# Fitting a minibinder to a mixed surface on a CRISPR-associated protein

A surface that mixes oily and charged side chains poses a chemical dilemma. Covering the oily groups is favorable, but covering charges strips away water that must be replaced with suitable partners. Here a 71-residue minibinder faces such a site on a CRISPR-associated protein from Desulfobacterales, or possibly one domain of it.

Target sequence: MSQKPYIWITSLGQTFYENLNAYWAFCEKTYAKPERLVIFHAREITDPLQDLSKALQIVSKEYFVKEDIYIQTIPFDDENIHSFCENVTTVFKEAEKNKTNIVLDISPTTWSFVPVFFVNLSKQFQKSIKSILYLQYANHLMREKPYPLIPVNSLTLNNLITDIH

Starting binder: NDEDEEDEEAIEEAMYFLEEFEEFEREAAEDDDDDDDEDDEELYDLMMENLEDFVKAMIRFQRRPRRRRRR

Modelled complex:
């Protein structure tokens, strides 16, 4: 058995669809089940998490033979960036210790410091980082639609490790 | 065959949701009244209420042979 599990790591998007669409596109492209999904969010922003977790669970079950997927939400204090950095680093260290790959989704646009820290931290964990994904929309209004209703030629799922070299 | 019948049913359901979303978008464009965010919330709620059926239908629709579905 040569395939390693991976952890999908992202932050809560400005819209429900930002998180849903990146994960859905990745599932369709790879058919690779994550060990778990990790969603970082500001502590006071919790209302979208229930619907998002439900949607991510349903997409996962359809691609992966109705198996449950573990979805972990991790709060941070957006007034204290150290809180965010500590929580992210803990997850990356756990993945390195367990020899689990990381698929890092930087598509969400809610907090500008989040993708910056994700990318900077990934340099320290290069052997664990499998992909750094960015879902690019041709039209910003498409961020308000679910993935399968967006025309194929209007979305590009970029892998910044392999596509940019 | 019976397995193809299940796929055909999923495709028909996907077409239903595609038509529903297009109709919602068309109605929103025709109704230039911008003080009613309730329509957007209703569309979201409809999708979430039917989310399992929506996801299943869309994924099976995407996977059907291209010669039938090419846009």
């Amino acid at each position: 058995m040569s395939q390693k599990p991976y952890i999908w790591i992202t932050s809560l998007g400005q819209t429900f669809y930002e998180n849903l669409n990146a994960y859905w596109a990745f599932c369709e492209k790879t058919y690779a089940k994550p060990e778990r999904l990790v969603i970082f969010h500001a502590r006071e922003i919790t209302d979208p998490l229930q619907d998002l977790s439900k949607a991510l669970q349903i997409v996962s079950k359809e691609y992966f033979v109705k198996e449950d997927i573990y979805i972990q939400t991790i709060p941070f204090d957006d007034e204290n960036i150290h809180s965010f950095c500590e929580n992210v680093t803990t997850v990356f260290k756990e993945a390195e210790k367990n020899k689990t790959n990381i698929v890092l989704d930087i598509s969400p646009t809610t907090w500008s410091f989040v993708p910056v820290f994700f990318v900077n931290l990934s340099k320290q964990f290069q052997k664990s980082i499998k992909s750094i994904l960015y879902l690019q929309y041709a039209n910003h209004l498409m961020r308000e639609k679910p993935y399968p209703l967006i025309p194929v030629n209007s979305l590009t799922l970029n892998n910044l490790i392999t596509d940019i070299h | 065959n019976d397995e193809d019948e299940e796929d055909e049913e999923a495709i028909e359901e996907a077409m239903y949701f595609l038509e529903e979303f297009e109709e919602f978008e068309r109605e929103a464009a025709e109704d230039d009244d911008d003080d009613d965010d309730e329509d957007d919330e209703e569309l979201y709620d409809l999708m979430m209420e039917n989310l399992e059926d929506f996801v299943k239908a869309m994924i099976r629709f995407q996977r059907r042979p291209r010669r039938r579905r090419r846009r």

All structures and outcomes here are computed predictions, untested in the laboratory. Each trial alters the template, meaning the best design so far. Changes are always in the binder, and target residues are identified as such.

## 1. What does F54H do in helix 2?

The starting binder has no reliable placement on the target, so the partners of F54 are unknown. Histidine is predicted to be deleterious and is dropped. Placement stays uncertain, though losing hydrophobic surface is a plausible cost.

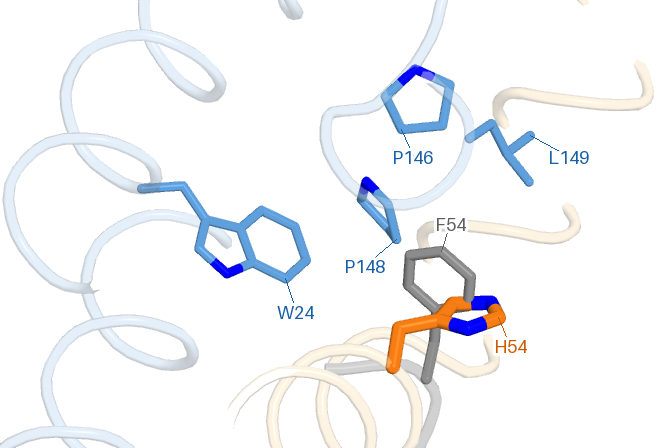
F54H with target W24, P146, P148 and L149, showing the old side chain in gray, the new in orange and target residues in blue. Dashes in these pictures mark polar contacts in a single prediction; some don't hold up in repeat predictions, and the text doesn't count them.

## 2. Does F21Y matter in helix 1?

F21 likewise has no assignable partners. Adding a hydroxyl is predicted to be neutral, so the template stands. The binder still finds no definite position.

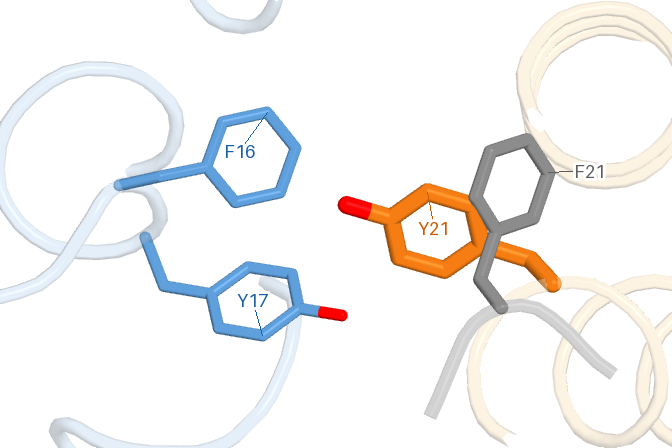
F21Y with target F16 and Y17, the old binder overlaid on the new pose.

## 3. How does L51E+F54Y+V55G+K56Y fare?

These helix 2 residues, three of them hydrophobic, have no established contacts. The set is predicted to be deleterious and is discarded. No dependable pose explains why, but glycine may loosen the helix, and glutamate replaces an oily group with a charge.

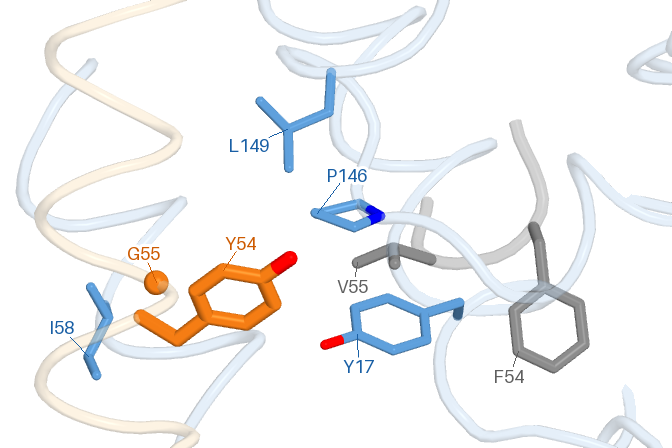
F54Y and V55G with target Y17, I58, P146 and L149, the old binder overlaid on the new pose.

## 4. What comes of M58L?

M58 lies in helix 2, its partners also unknown. Branched leucine is predicted to be deleterious here, and flexible methionine stays. With neither version reliably docked, the cause is unclear.

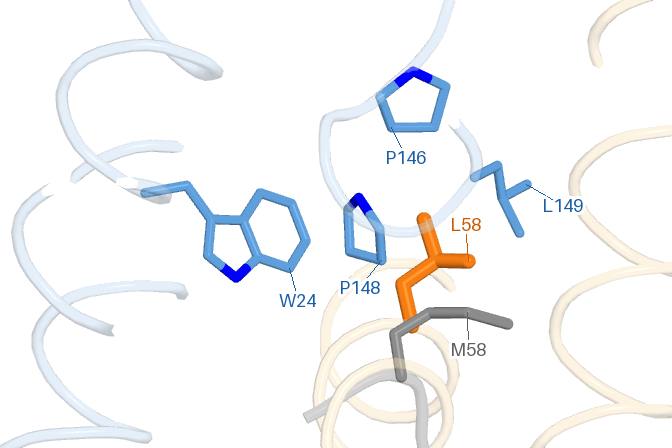
M58L with target W24, P146, P148 and L149.

## 5. What happens with R63M?

R63, late in helix 2, has no known partner either. The change is predicted to be beneficial and enters the template. The binder now takes a credible pose, yet M63 makes no lasting target contact, suggesting an indirect effect.

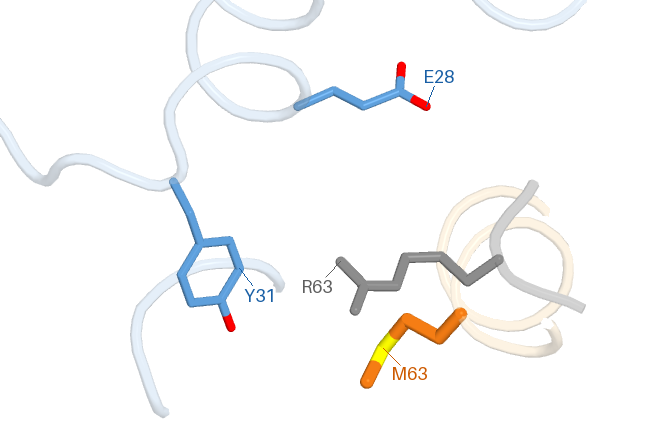
R63M with target E28 and Y31.

## 6. What does D2P+D33E+D40T+I59Y do?

The three aspartates, in helix 1, the loop and helix 2 respectively, have no regular target partners, while I59 in helix 2 rests against target W24, E62 and Y63. The combination is predicted to be deleterious and is set aside. The pose becomes uncertain, and no single change can be blamed.

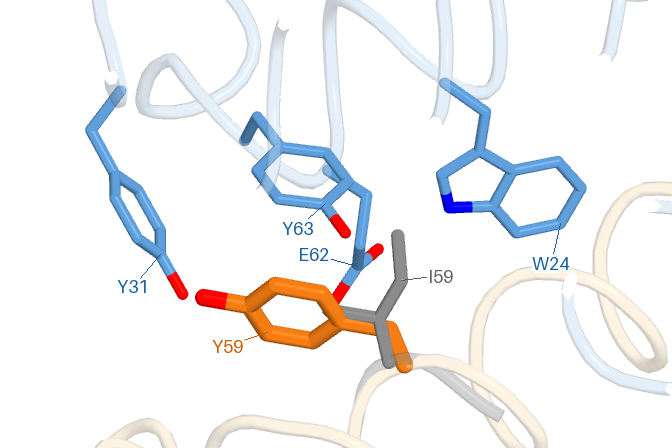
I59Y with target W24, Y31, E62 and Y63.

## 7. How does the interface respond to V55N?

V55 in helix 2 nestles among target W24, I58, V59 and E62. Asparagine is predicted to be strongly deleterious, so valine remains. Reliable docking disappears, probably because this largely oily patch offers a buried amide too few hydrogen bonds.

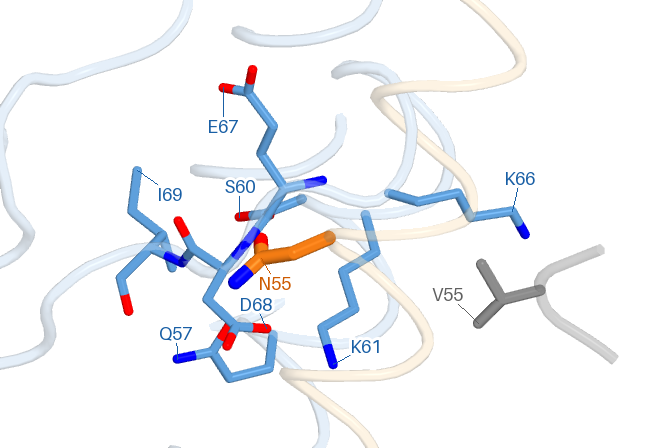
V55N, with the variant overlaid on the earlier pose and target residues including Q57, S60 and K61.

## 8. Does P65K make a difference?

P65, toward the end of helix 2, has no persistent target contact. Lysine is predicted to be beneficial and is kept. It gains no partner itself, but binder R66 now forms a salt bridge with target E28, and both touches and hydrogen-bonds to target Y31. Removing proline may let the helix position its neighbor better.

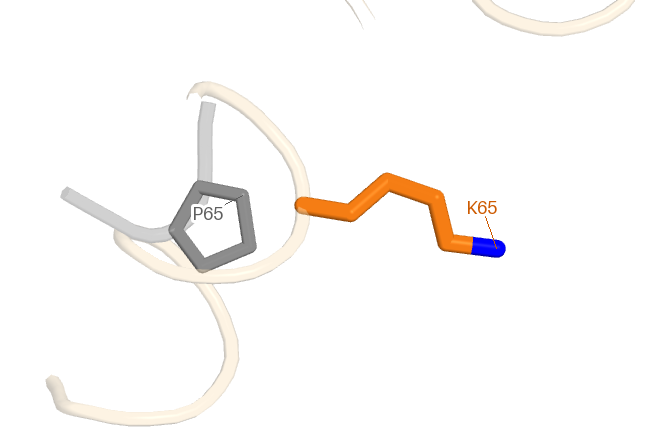
P65K, the old binder overlaid on the new pose, with no target residue near enough to draw.

## 9. What follows from F21Y+M58L+I59Y+F61Y?

F21 touches target F16, M58 meets target P148, and I59 lies against target W24, E62 and Y63. F61 in helix 2 has no consistent partner. Together the changes are predicted to be beneficial, and all are carried forward.

Y21 hydrogen-bonds to target D51, and L58 fits among target W24, P146, P148 and L149. Y59 retains target E62 and Y63, while Y61 covers target P148 and L149. Elsewhere, binder I11, Y44 and L51 gain contacts as M15, L18 and E22 lose theirs. Fuller hydrophobic coverage may explain the gain, though no change is isolated. Earlier, F21Y alone was neutral and M58L deleterious, so context may matter.

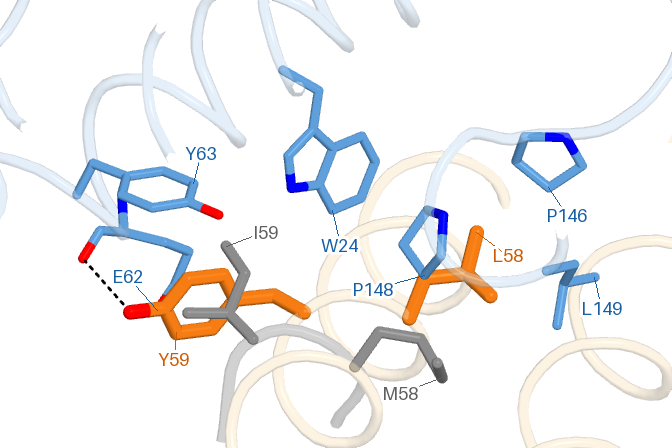
M58L and I59Y with target W24, E62, Y63, P146, P148 and L149.

## 10. Where does Y44N+K65G+R66N+R68I lead?

Along helix 2, Y44 hydrogen-bonds to target Q50, K65 now bonds to the backbone of target P148, and R66 holds target E28 and Y31. R68 is unengaged. This set is predicted to be strongly deleterious and is rejected.

The pose shifts: N44 only grazes target Y17, G65 and N66 lack partners, and I68 meets target P151. Binder Y21 leaves target D51 for target L149. Losing several polar anchors together may let the binder slide.

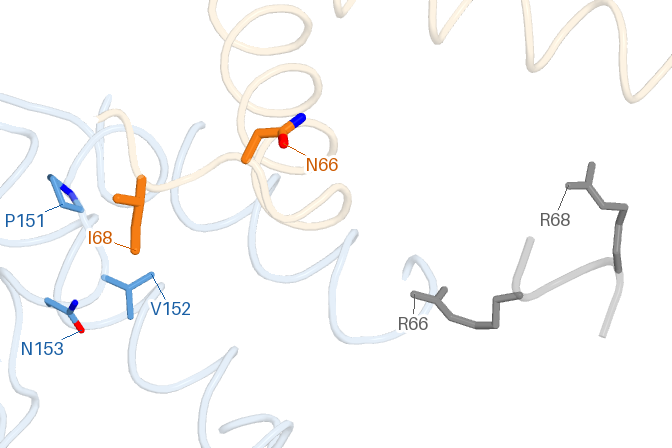
R66N and R68I with target P151, V152 and N153, the old binder overlaid on the new pose.

## 11. How does I11L+E25A+R26A+Y44F turn out?

In helix 1, I11 touches target L149, E25 sits near the similarly charged target D51, and R26 has no regular partner. Y44 bonds to target Q50. The result is predicted to be strongly deleterious, leaving the template unchanged. Docking becomes unreliable, so any relief of repulsion is perhaps outweighed by the lost hydroxyl or altered packing.

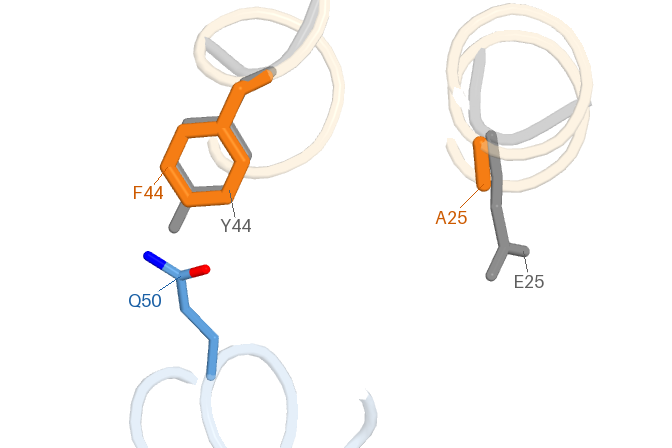
Y44F and E25A with target Q50.

## 12. What is the effect of E27M+R66N?

E27 in helix 1 has no lasting target contact, whereas R66 engages target E28 and Y31. The pair is predicted to be beneficial and joins the template. M27 stays unengaged, N66 hydrogen-bonds to target E28, and binder M63 now reaches target Y63. That packing may help offset the lost salt bridge, but credit cannot be divided.

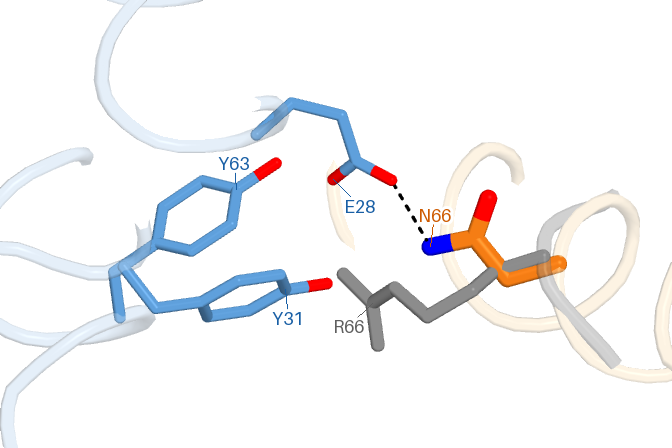
R66N with target E28, Y31 and Y63.

## 13. What does Y44N+Q62R do?

Y44 bonds to target Q50, and Q62 in helix 2 leans on target E28 and P148. The changes are predicted to be neutral and are not retained. N44 preserves the hydrogen bond, and R62 adds a salt bridge to target E28 and a hydrogen bond to target Y147. Losing the Y44 packing and the bond from K65 to the target backbone may cancel those gains.

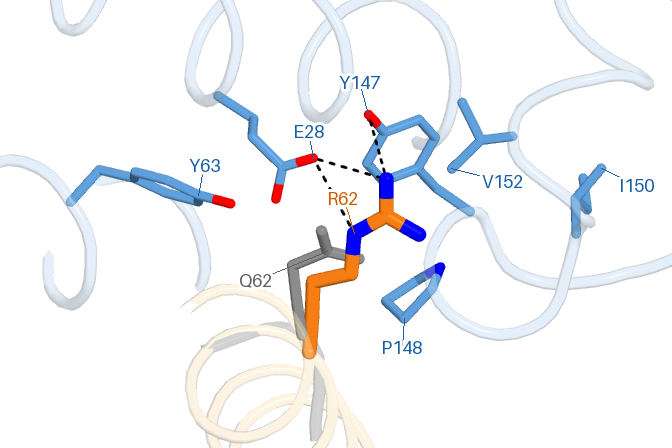
Q62R with target E28, Y63, Y147 and P148.

## 14. Does M47K+R70A matter?

Neither helix 2 residue consistently touches the target. Replacing both is predicted to be beneficial, and the template takes them. K47 forms a salt bridge with target D51, binder M48 settles against target Q50, and A70 has no partner. The new charge pair is a plausible cause, although it is not tested alone.

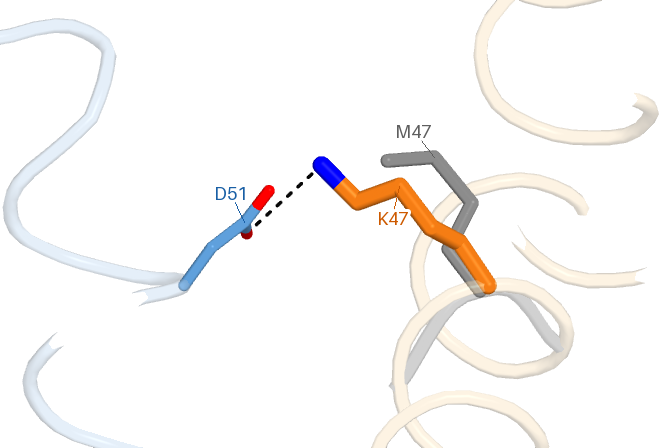
M47K with target D51.

## 15. What comes of E20K?

E20 in helix 1 lacks a stable target partner. Reversing its charge is predicted to be neutral, so glutamate stays. Lysine finds no partner either, which probably explains the indifference.

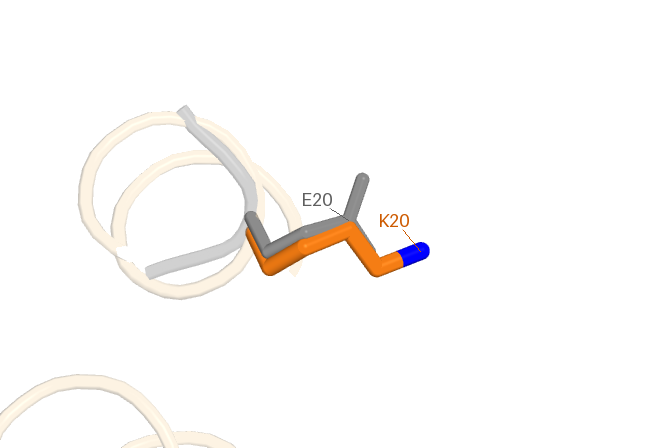
E20K, with no target residue near enough to draw.

## 16. How does L18H+A29K fare?

In helix 1, L18 just brushes target Y17 and A29 is unengaged. The pair is predicted to be strongly deleterious and is dropped. H18 contacts and hydrogen-bonds to target Y17, and K29 gains nothing. Meanwhile I11 loses target L149 and M48 loses target Q50, so the new bond may come at the expense of packing elsewhere.

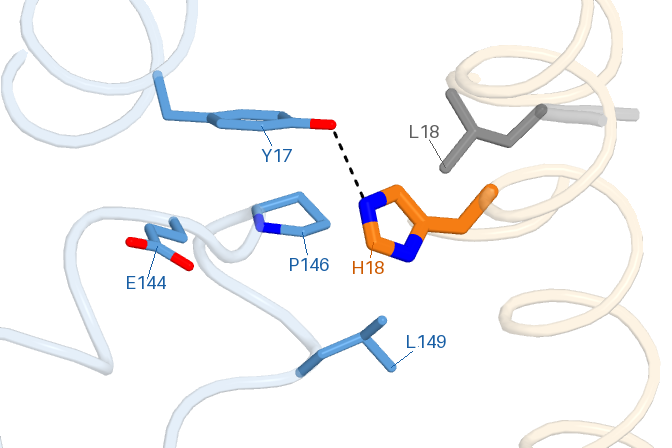
L18H with target Y17, E144, P146 and L149.

## What this target wants

The best design comes from trial 14 and carries F21Y+E27M+M47K+M58L+I59Y+F61Y+R63M+P65K+R66N+R70A. It is predicted to be far better than the start, with a confidently modelled interface.

Final binder: NDEDEEDEEAIEEAMYFLEEYEEFERMAAEDDDDDDDEDDEELYDLKMENLEDFVKALYRYQMRKNRRRAR

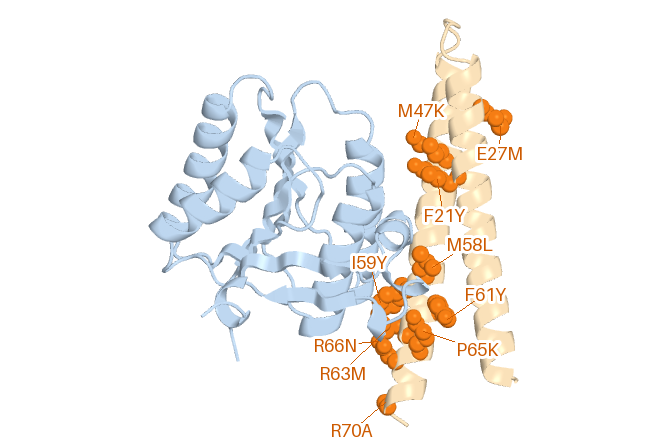
The final complex, with the target pale blue, the binder pale orange and side chains that differ from the start as orange spheres.

The predictions favor a hydrophobic face on helix 2. V55 sits against target W24, A55 and I58, while F54, L58 and Y61 together cover target P146, P148 and L149, helped by I11 from helix 1. Y59 and M63 meet target Y63, and M48 and L51 lie along target D51 and K54.

Around that face, they favor complementary polar groups: Y21 and K47 for target D51, E52 for target K54, and hydrogen bonds from positions 44, 65 and 66 to target Q50, the target P148 backbone and target E28, respectively. Several of these are supported only by modelled contacts or grouped changes.

The predictions argue against asparagine at 55, proline at 65 and, at least in the starting binder, histidine at 54. They also discourage removing several polar anchors at once, or trading established packing for an extra hydrogen bond.